The target is a carboxymuconolactone decarboxylase family protein from Bacillota, or possibly one domain of it. Its binding site is mostly helical, with a little loop at the end of the chain.

Target sequence: MDLKTRELLTLCIISALGGAEGQVKAHVQGNVNVGNDKETLITAITHCLPYIGFPRTLNALASVNEIIPEN

The binder is a nanobody, which starts as: QVQLQESGGGLVQAGGSLRLSCAASERTIRHYLFGWFRQAPGREREFLAQIIWLTGIAYYAESVKDRTTISRDNAKNTVYLEMNNLNADDTGIYFCAAISLFRLKPDGKFHYWGQGTQVTVSS

Predicted structure:
């Protein structure tokens, strides 16, 4: 499993656990560091919604937007 | 910016169904979240359902999820709300809302709103 895929999976897993917003943001930064773009992160997290519910999906998406803001 | 136009409101009999449409402007909406809300007179606006445009994945308010369906038609750039088994408490103005997933914040607030369409449920 390549580094990009592993970091993306780790972000999705930690987003599913809840109560770990600081760690979610750290893994968003980890994904940036290995070259995953914002669209990839947003898309992966939205596919989690049926399994983790909207509150956790919202928190994860908001964390991505905080670490990678739009201009 | 996206512009939203609701339609399909009107008078409906109790026990009946509604189907509302929300046409989005001719822009790329690939990464948008769409929602439906309603507001009865003298009450706060109530969330009903939302859909992620790209995936079609939906999320529903618990109070209505057993009788409500949100969907979209990519070819028509349109989001739909269907609700069955209507009663008088479903009377109100129904609003379509949208936000880019790239701009979501922890408050979960939608940025773009339609003008609303009136639904009136009679006995």
């Amino acid at each position: 499993m390549d580094l990009k895929t592993r970091e993306l999976l780790t972000l999705c897993i930690i987003s599913a656990l809840g109560g770990a917003e600081g760690q979610v943001k750290a893994h968003v930064q980890g994904n940036v560091n290995v070259g995953n773009d914002k669209e990839t992160l947003i898309t992966a997290i939205t596919h989690c919604l049926p399994y983790i519910g909207f509150p956790r999906t919202l928190n994860a998406l908001a964390s991505v937007n905080e670490i990678i803001p739009e201009n | 910016q996206v512009q939203l136009q609701e339609s399909g409101g009107g008078l409906v009999q109790a026990g009946g169904s509604l189907r509302l449409s929300c046409a989005a402007s001719e822009r790329t909406i690939r990464h948008y979240l769409f929602g439906w809300f309603r507001q009865a007179p003298g009450r706060e606006r109530e969330f009903l359902a939302q859909i992620i445009w790209l995936t079609g994945i939906a999320y529903y308010a618990e109070s209505v999820k057993d009788r409500t369906t949100i969907s979209r038609d990519n070819a028509k750039n349109t989001v739909y709300l269907e609700m069955n088994n209507l009663n008088a408490d479903d009377t109100g103005i129904y609003f379509c809302a949208a936000i880019s997933l790239f701009r979501l914040k922890p408050d979960g607030k939608f940025h773009y709103w339609g003008q609303g369409t009136q639904v009136t449920v009679s006995s």

Residues are numbered sequentially along each chain, not by an antibody scheme. All structures and binding outcomes here are predictions from modelled complexes, not measurements. Each mutant changes the binder and is compared with the template, the best design so far.

## Mutant 1: R30K and I57V

Problem: What happens with R30K in CDR1 and I57V in CDR2?

Solution: Predicted binding is stronger, and this mutant becomes the template. Lys30 keeps the positive charge and the salt bridge to target Glu39. The smaller Val57 still rests against target Leu49 but lets go of Pro50. These contacts do not explain the gain, and neither change can be credited alone.

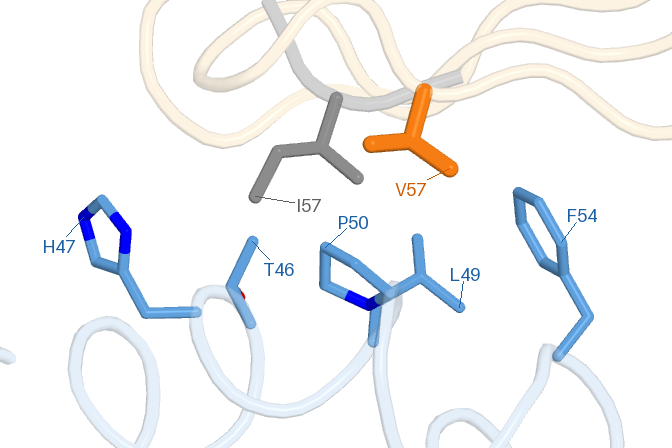
I57V near target Leu49, Pro50 and Phe54, with the old side chain gray, the new one orange and target residues blue. These views use one predicted model apiece and draw its polar contacts as dashes; the description keeps to bonds found in a majority of the models.

## Mutant 2: V57F

Problem: How does an aromatic ring fare in CDR2, with V57F?

Solution: The change is predicted to be tolerated, with no gain, so Val57 stays. Phe57 reaches beyond target Leu49 to Pro50 and Phe54, and binder Leu33 also meets Phe54. Binder Leu54 loses target His47, however, which may offset the extra packing.

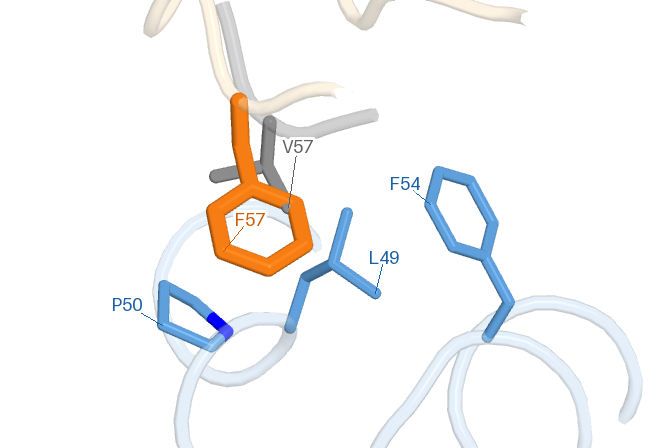
V57F beside target Leu49, Pro50 and Phe54.

## Mutant 3: Y59W and R103K

Problem: What comes of pairing Y59W in CDR2 with R103K in CDR3?

Solution: The modelled interaction gets weaker. Tyr59 sits against target Phe54, which the bulkier Trp59 only grazes. Arg103 lies against target Glu70, whereas Lys103, though still positive, leaves it and merely brushes Asn65. Either loss could be responsible.

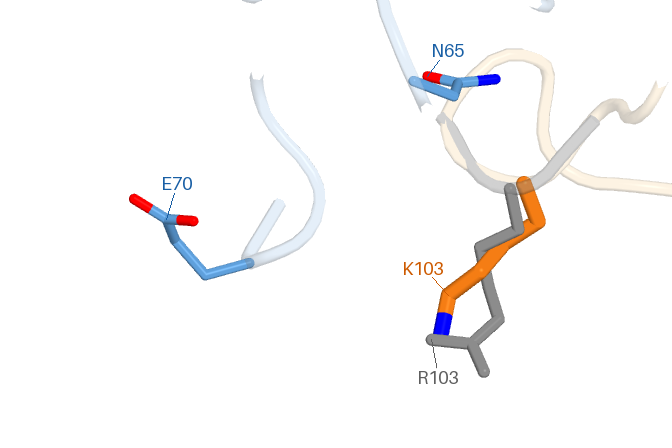
R103K with target Asn65 and Glu70.

## Mutant 4: A58V

Problem: What does A58V do at the edge of the CDR2 contact?

Solution: It is predicted to be harmful. Ala58 lightly touches target Phe54, while Val58 makes no lasting contact. Binder Ile52 trades target Phe54 for Thr46, and binder Leu54 loses His47, suggesting that the branched side chain shifts the loop.

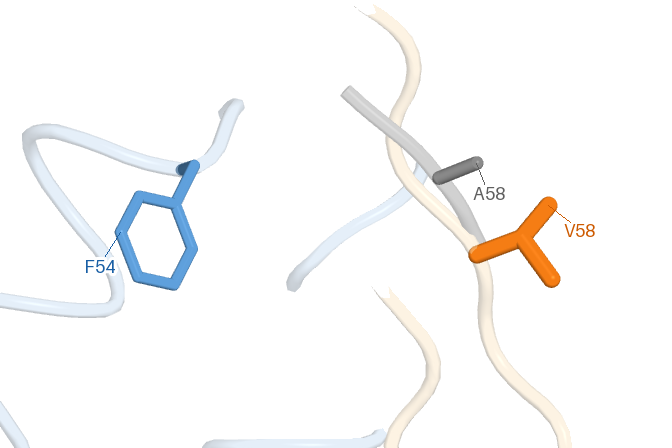
A58V near target Phe54.

## Mutant 5: F102L

Problem: How does F102L, an aromatic-to-aliphatic swap in CDR3, play out?

Solution: Predicted binding is much weaker. Phe102 lies against target Lys38, Glu39, Ile42 and Glu70. Leu102 keeps the backbone hydrogen bond to Lys38 but no longer reaches Glu39. Binder His31 also loses its hydrogen bond to Glu39, and binder Leu101 leaves Ile42. The broad ring probably fills this spot and steadies its neighbours.

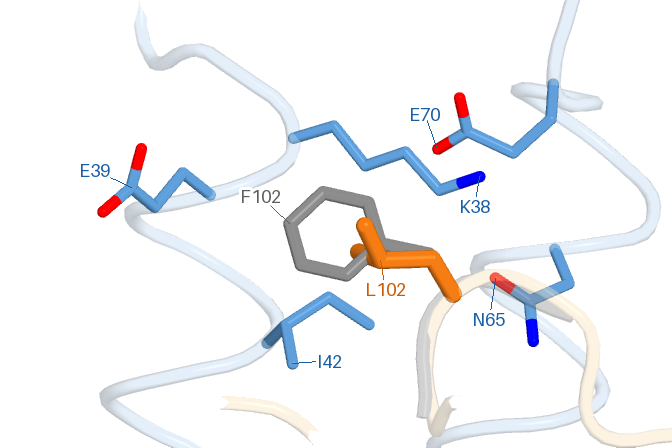
F102L among target Lys38, Glu39, Ile42 and Glu70.

## Mutant 6: L101T

Problem: What is the effect of a smaller, polar residue in CDR3, with L101T?

Solution: The change is predicted to be harmless but no improvement, so Leu101 remains. Thr101 gives up target Ile42 while keeping Leu61 and the backbone hydrogen bond to Asn65. That bond needs no particular side chain, which may explain the tolerance.

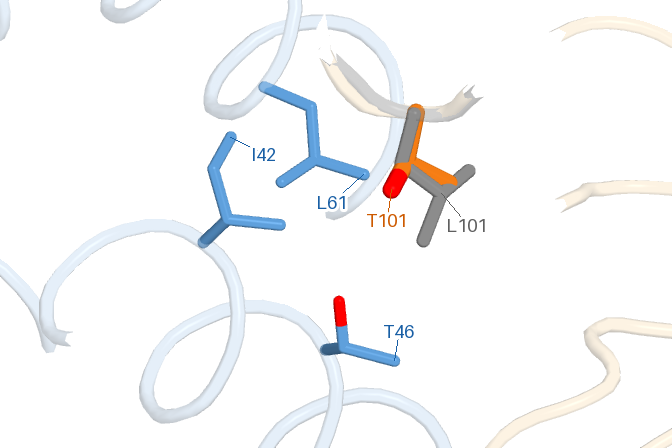
L101T with target Ile42, Thr46 and Leu61.

## Mutant 7: H31Q and R103S

Problem: What follows from H31Q in CDR1 plus R103S in CDR3?

Solution: The mutant underperforms badly in silico, and its placement on the target is uncertain. In the template, His31 hydrogen-bonds to target Glu39 and touches Thr43, while Arg103 meets Glu70. Altering the partners of both glutamates may be too much, though the effects cannot be separated.

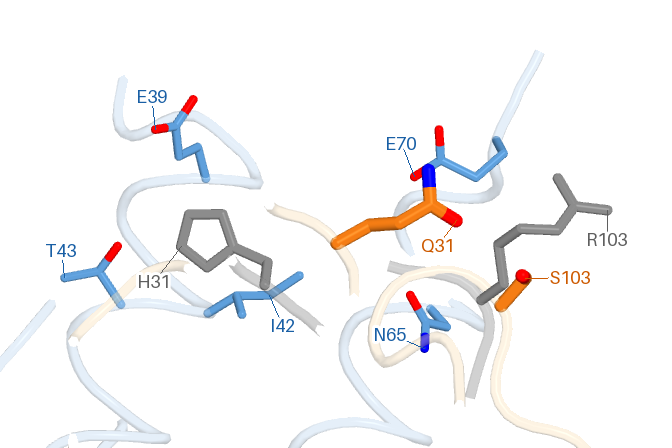
H31Q and R103S with target Glu39, Thr43 and Glu70.

## Mutant 8: F102L and K105R

Problem: How does CDR3 respond to F102L together with K105R?

Solution: The pair is predicted to be very damaging, leaving no reliable bound arrangement. Lys105 only skims target Ala62 in the template. Removing the Phe102 ring is already costly alone, so it is the likelier cause, and Arg105 brings no rescue.

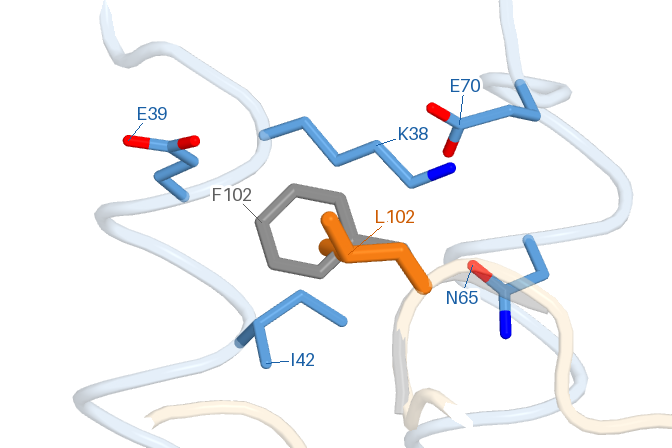
F102L with target Lys38, Glu39, Ile42 and Glu70.

## Mutant 9: K30N and P106S

Problem: Where do K30N in CDR1 and P106S in CDR3 lead?

Solution: Predicted binding is about the same, and the template stands. Neutral Asn30 loses the salt bridge to target Glu39, and Ser106 only brushes target Ala62, where proline sat snugly. Neither contact appears essential.

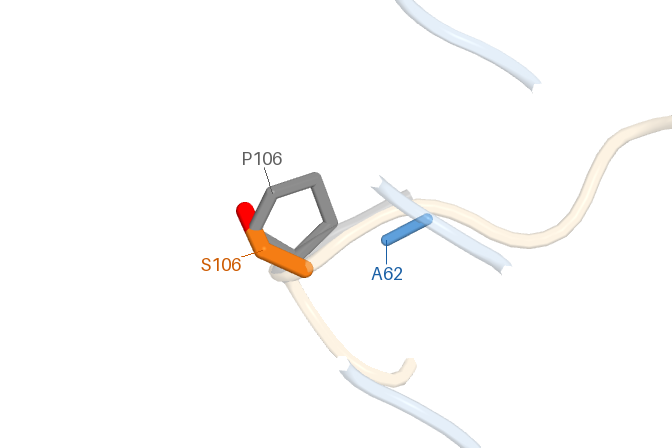
P106S beside target Ala62.

## Mutant 10: V57A and F102L

Problem: What happens when V57A in CDR2 accompanies F102L?

Solution: The modelled interaction gets far weaker. Ala57 still touches target Leu49, as valine did. Leu102 again misses target Glu39, and binder Leu101 again leaves Ile42. The repeated pattern points to the missing ring.

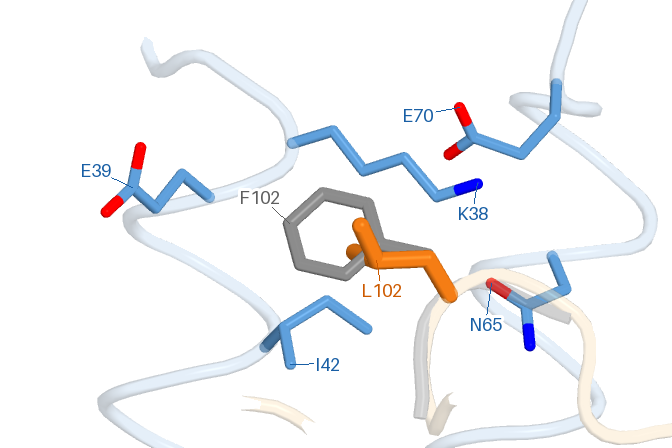
F102L surrounded by target Lys38, Glu39, Ile42 and Glu70.

## Mutant 11: Y59F and R103L

Problem: How do two more hydrophobic residues, Y59F and R103L, perform?

Solution: They are predicted to be very harmful together. Phe59 still meets target Phe54 and Leu103 still meets target Glu70, so the contacts offer little explanation. Losing a positive charge beside the glutamate could matter, as could losing the tyrosine hydroxyl.

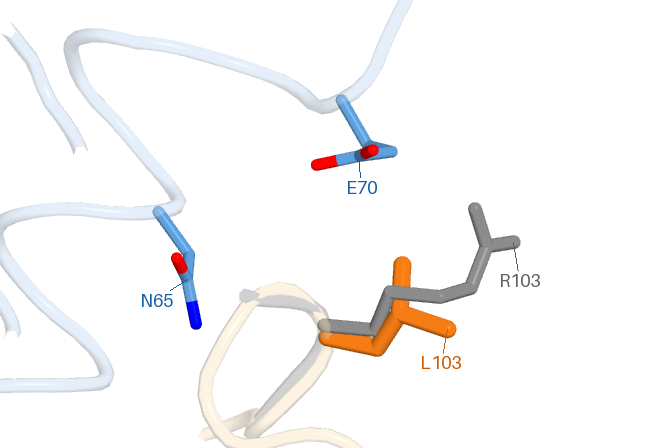
R103L near target Asn65 and Glu70.

## Mutant 12: Y59F and L101I

Problem: What about Y59F combined with L101I?

Solution: Predicted binding is much weaker. Phe59 keeps target Phe54, and Ile101 keeps target Ile42, Leu61 and the backbone bond to Asn65. The contacts leave the drop unexplained. Y59F is shared with the previous mutant, which makes it a suspect, but it is never tested alone.

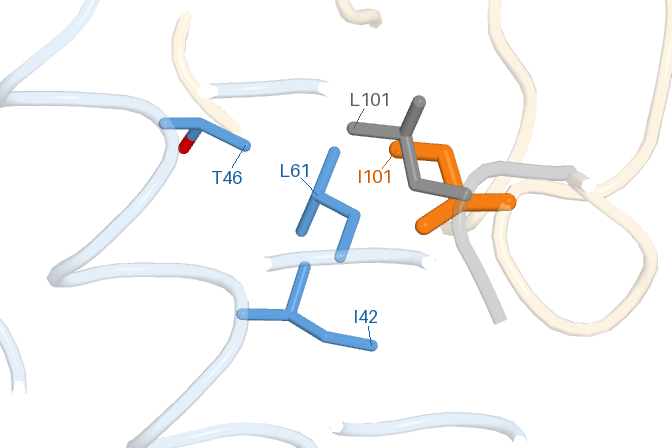
L101I with target Ile42, Thr46 and Leu61.

## Mutant 13: T55S and F102S

Problem: What do serines do in CDR2 and CDR3, with T55S and F102S?

Solution: This mutant underperforms by a wide margin in silico. Ser55 loses threonine's faint touch on target Thr46 and His47. Ser102 keeps the backbone bond to target Lys38 and adds a hydrogen bond to Glu70, but the ring's packing is gone. A small polar group seems a poor substitute for that surface.

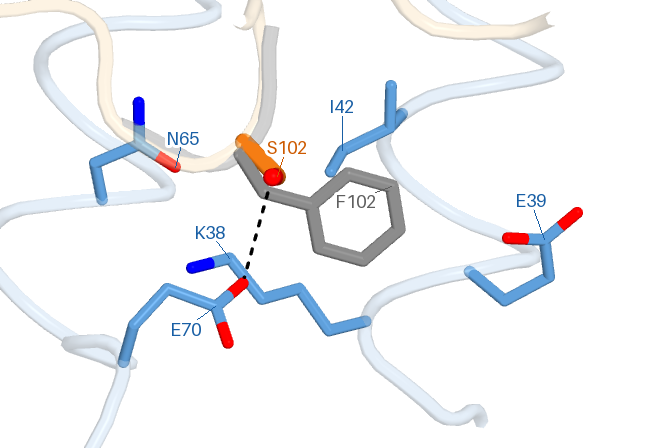
F102S with target Lys38, Glu39, Ile42 and Glu70.

## Mutant 14: L101G and F102Y

Problem: How do the neighbouring changes L101G and F102Y work out?

Solution: They are predicted to be severely damaging, and no dependable complex emerges. Glycine removes the side chain that meets target Ile42 and Leu61 and may loosen CDR3. Tyrosine keeps a ring but adds a hydroxyl that may not fit. Either could be the cause.

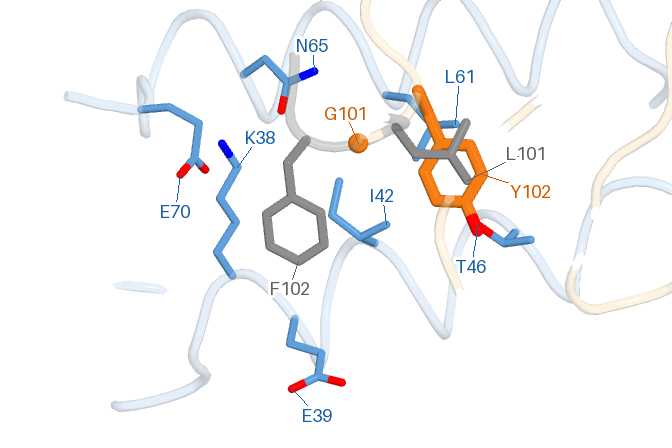
L101G and F102Y laid onto the template's pose, near target Lys38, Ile42, Leu61 and Glu70.

## Mutant 15: T55V and V57H

Problem: What results from T55V and V57H, both in CDR2?

Solution: The mutant outperforms the template in silico and replaces it. Valine resembles threonine in shape but has a methyl in place of the hydroxyl, and Val55 settles against target Thr46, His47, Leu49 and Pro50, where Thr55 made only glancing contact. His57 extends from target Leu49 to Pro50 and Phe54. Fuller coverage of this largely nonpolar patch probably helps, though the credit belongs to the pair.

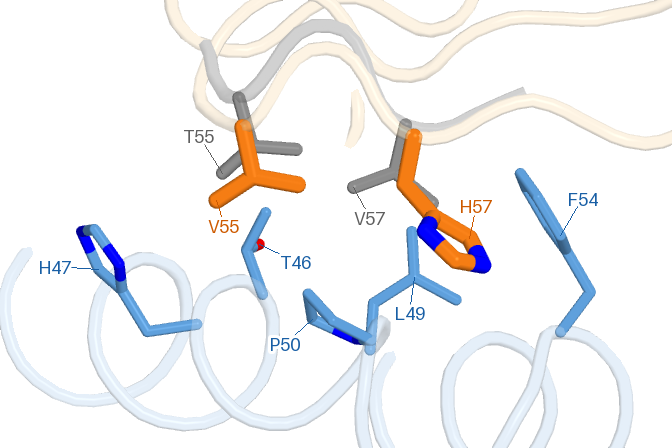
T55V and V57H against target Thr46, His47, Leu49, Pro50 and Phe54.

## Mutant 16: I52M

Problem: How does an unbranched side chain fare in CDR2, with I52M?

Solution: It is predicted to be advantageous, and Met52 joins the template. Like isoleucine, it contacts target Thr46, Leu49 and Phe54. Elsewhere, binder His31 gains target Ile42, and binder Leu104 moves from target Leu61 to Leu58 and Ala62. Flexible methionine may let the whole interface seat more comfortably.

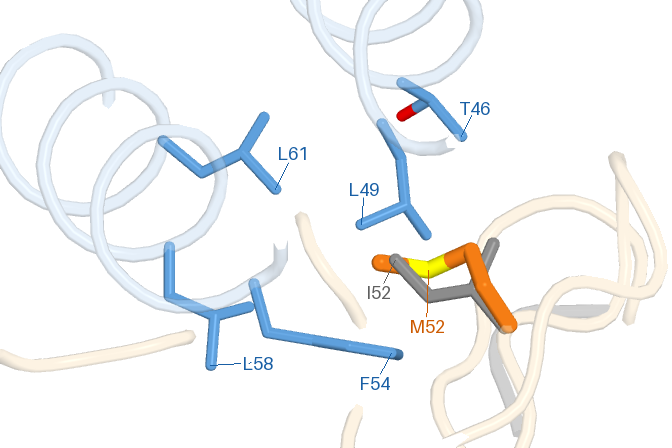
I52M among target Thr46, Leu49 and Phe54.

## Mutant 17: L54A

Problem: What does trimming CDR2 with L54A do?

Solution: The modelled interaction is essentially unchanged, and the template keeps Leu54. Leucine lies against target Thr46 and His47, whereas alanine just grazes Thr46. Binder His31 also loses packing, yet neither loss seems to cost much.

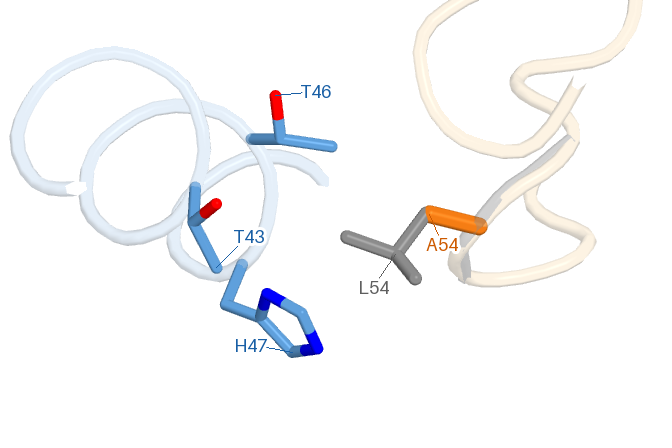
L54A near target Thr43, Thr46 and His47.

## Mutant 18: L101I and R103N

Problem: What comes of L101I and R103N in CDR3?

Solution: Predicted binding is far weaker. Ile101 keeps target Ile42 and the backbone bond to Asn65 but trades Leu61 for Thr46. Short, neutral Asn103 hardly reaches target Glu70, and binder His31 loses packing too. Arginine's lost reach and charge are a plausible cause, but Ile101 may contribute.

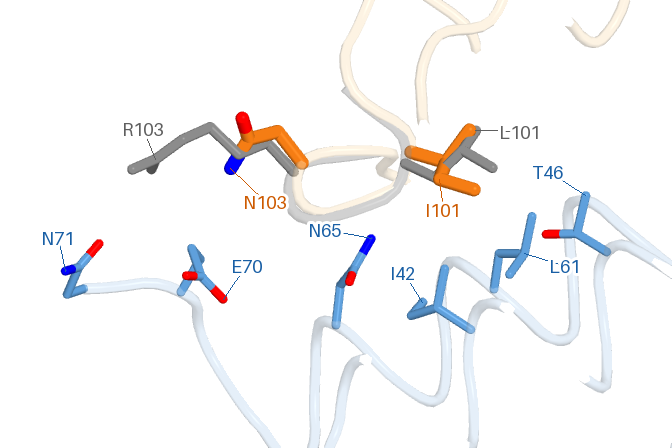
L101I and R103N with target Ile42, Thr46, Leu61, Asn65 and Glu70.

## Mutant 19: Q50V and V55T

Problem: How does CDR2 take Q50V alongside V55T?

Solution: The modelled interaction gets weaker. Val50 touches target Phe54 just as glutamine does, but Thr55 only skims target Thr46, His47 and Leu49, where valine sits closely. This fits a preference for a nonpolar residue at binder position 55, although Q50V is not ruled out.

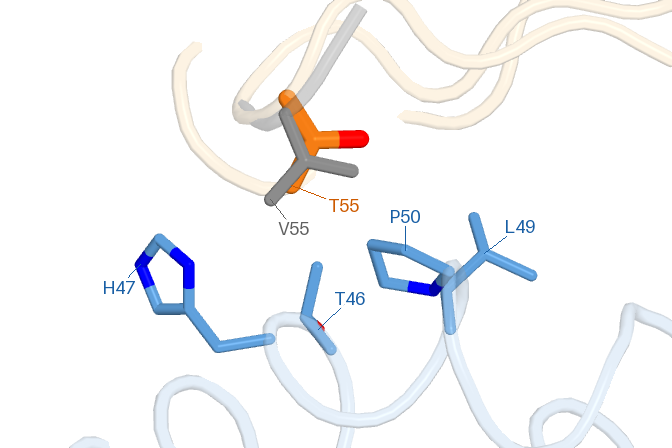
V55T beside target Thr46, His47, Leu49 and Pro50.

## The resulting design

The best design is mutant 16, which carries R30K, I52M, T55V and I57H relative to the start. Its predicted binding is much stronger than the starting nanobody's, and its interface is modelled with confidence.

Final sequence: QVQLQESGGGLVQAGGSLRLSCAASERTIKHYLFGWFRQAPGREREFLAQIMWLVGHAYYAESVKDRTTISRDNAKNTVYLEMNNLNADDTGIYFCAAISLFRLKPDGKFHYWGQGTQVTVSS

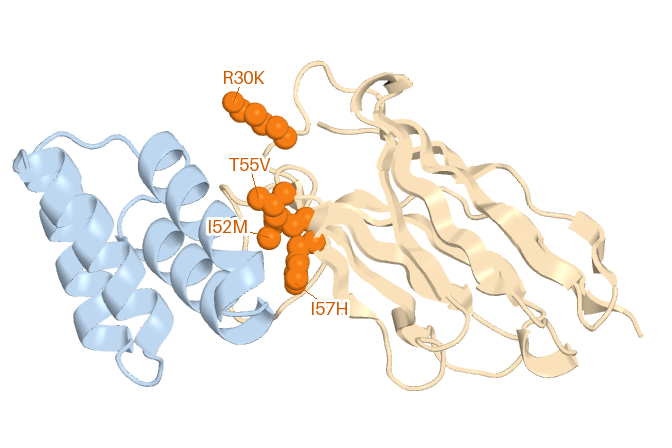
The final complex, with the target pale blue, the binder pale orange and side chains that differ from the start as orange spheres.

## What this target wants

The predictions favor phenylalanine at binder position 102, lying against target Lys38, Glu39, Ile42 and Glu70. Around it, they favor keeping Arg103 beside target Glu70, His31 hydrogen-bonded to target Glu39, and the backbone bonds from binder positions 101 and 104 to target Asn65.

Over target Thr46, His47, Leu49, Pro50 and Phe54, they favor close, mostly nonpolar packing from CDR2: flexible Met52, Val55 paired with His57, a small Ala58 and an aromatic Tyr59. Binder positions 30, 54 and 106 look forgiving, and 101 accepts threonine.

The clearest thing to avoid is replacing Phe102 with a smaller residue, and valine at binder position 58 is also disfavored. Replacing His31, Tyr59 or Arg103, or putting isoleucine or glycine at 101, looks risky, though that evidence comes only from paired changes.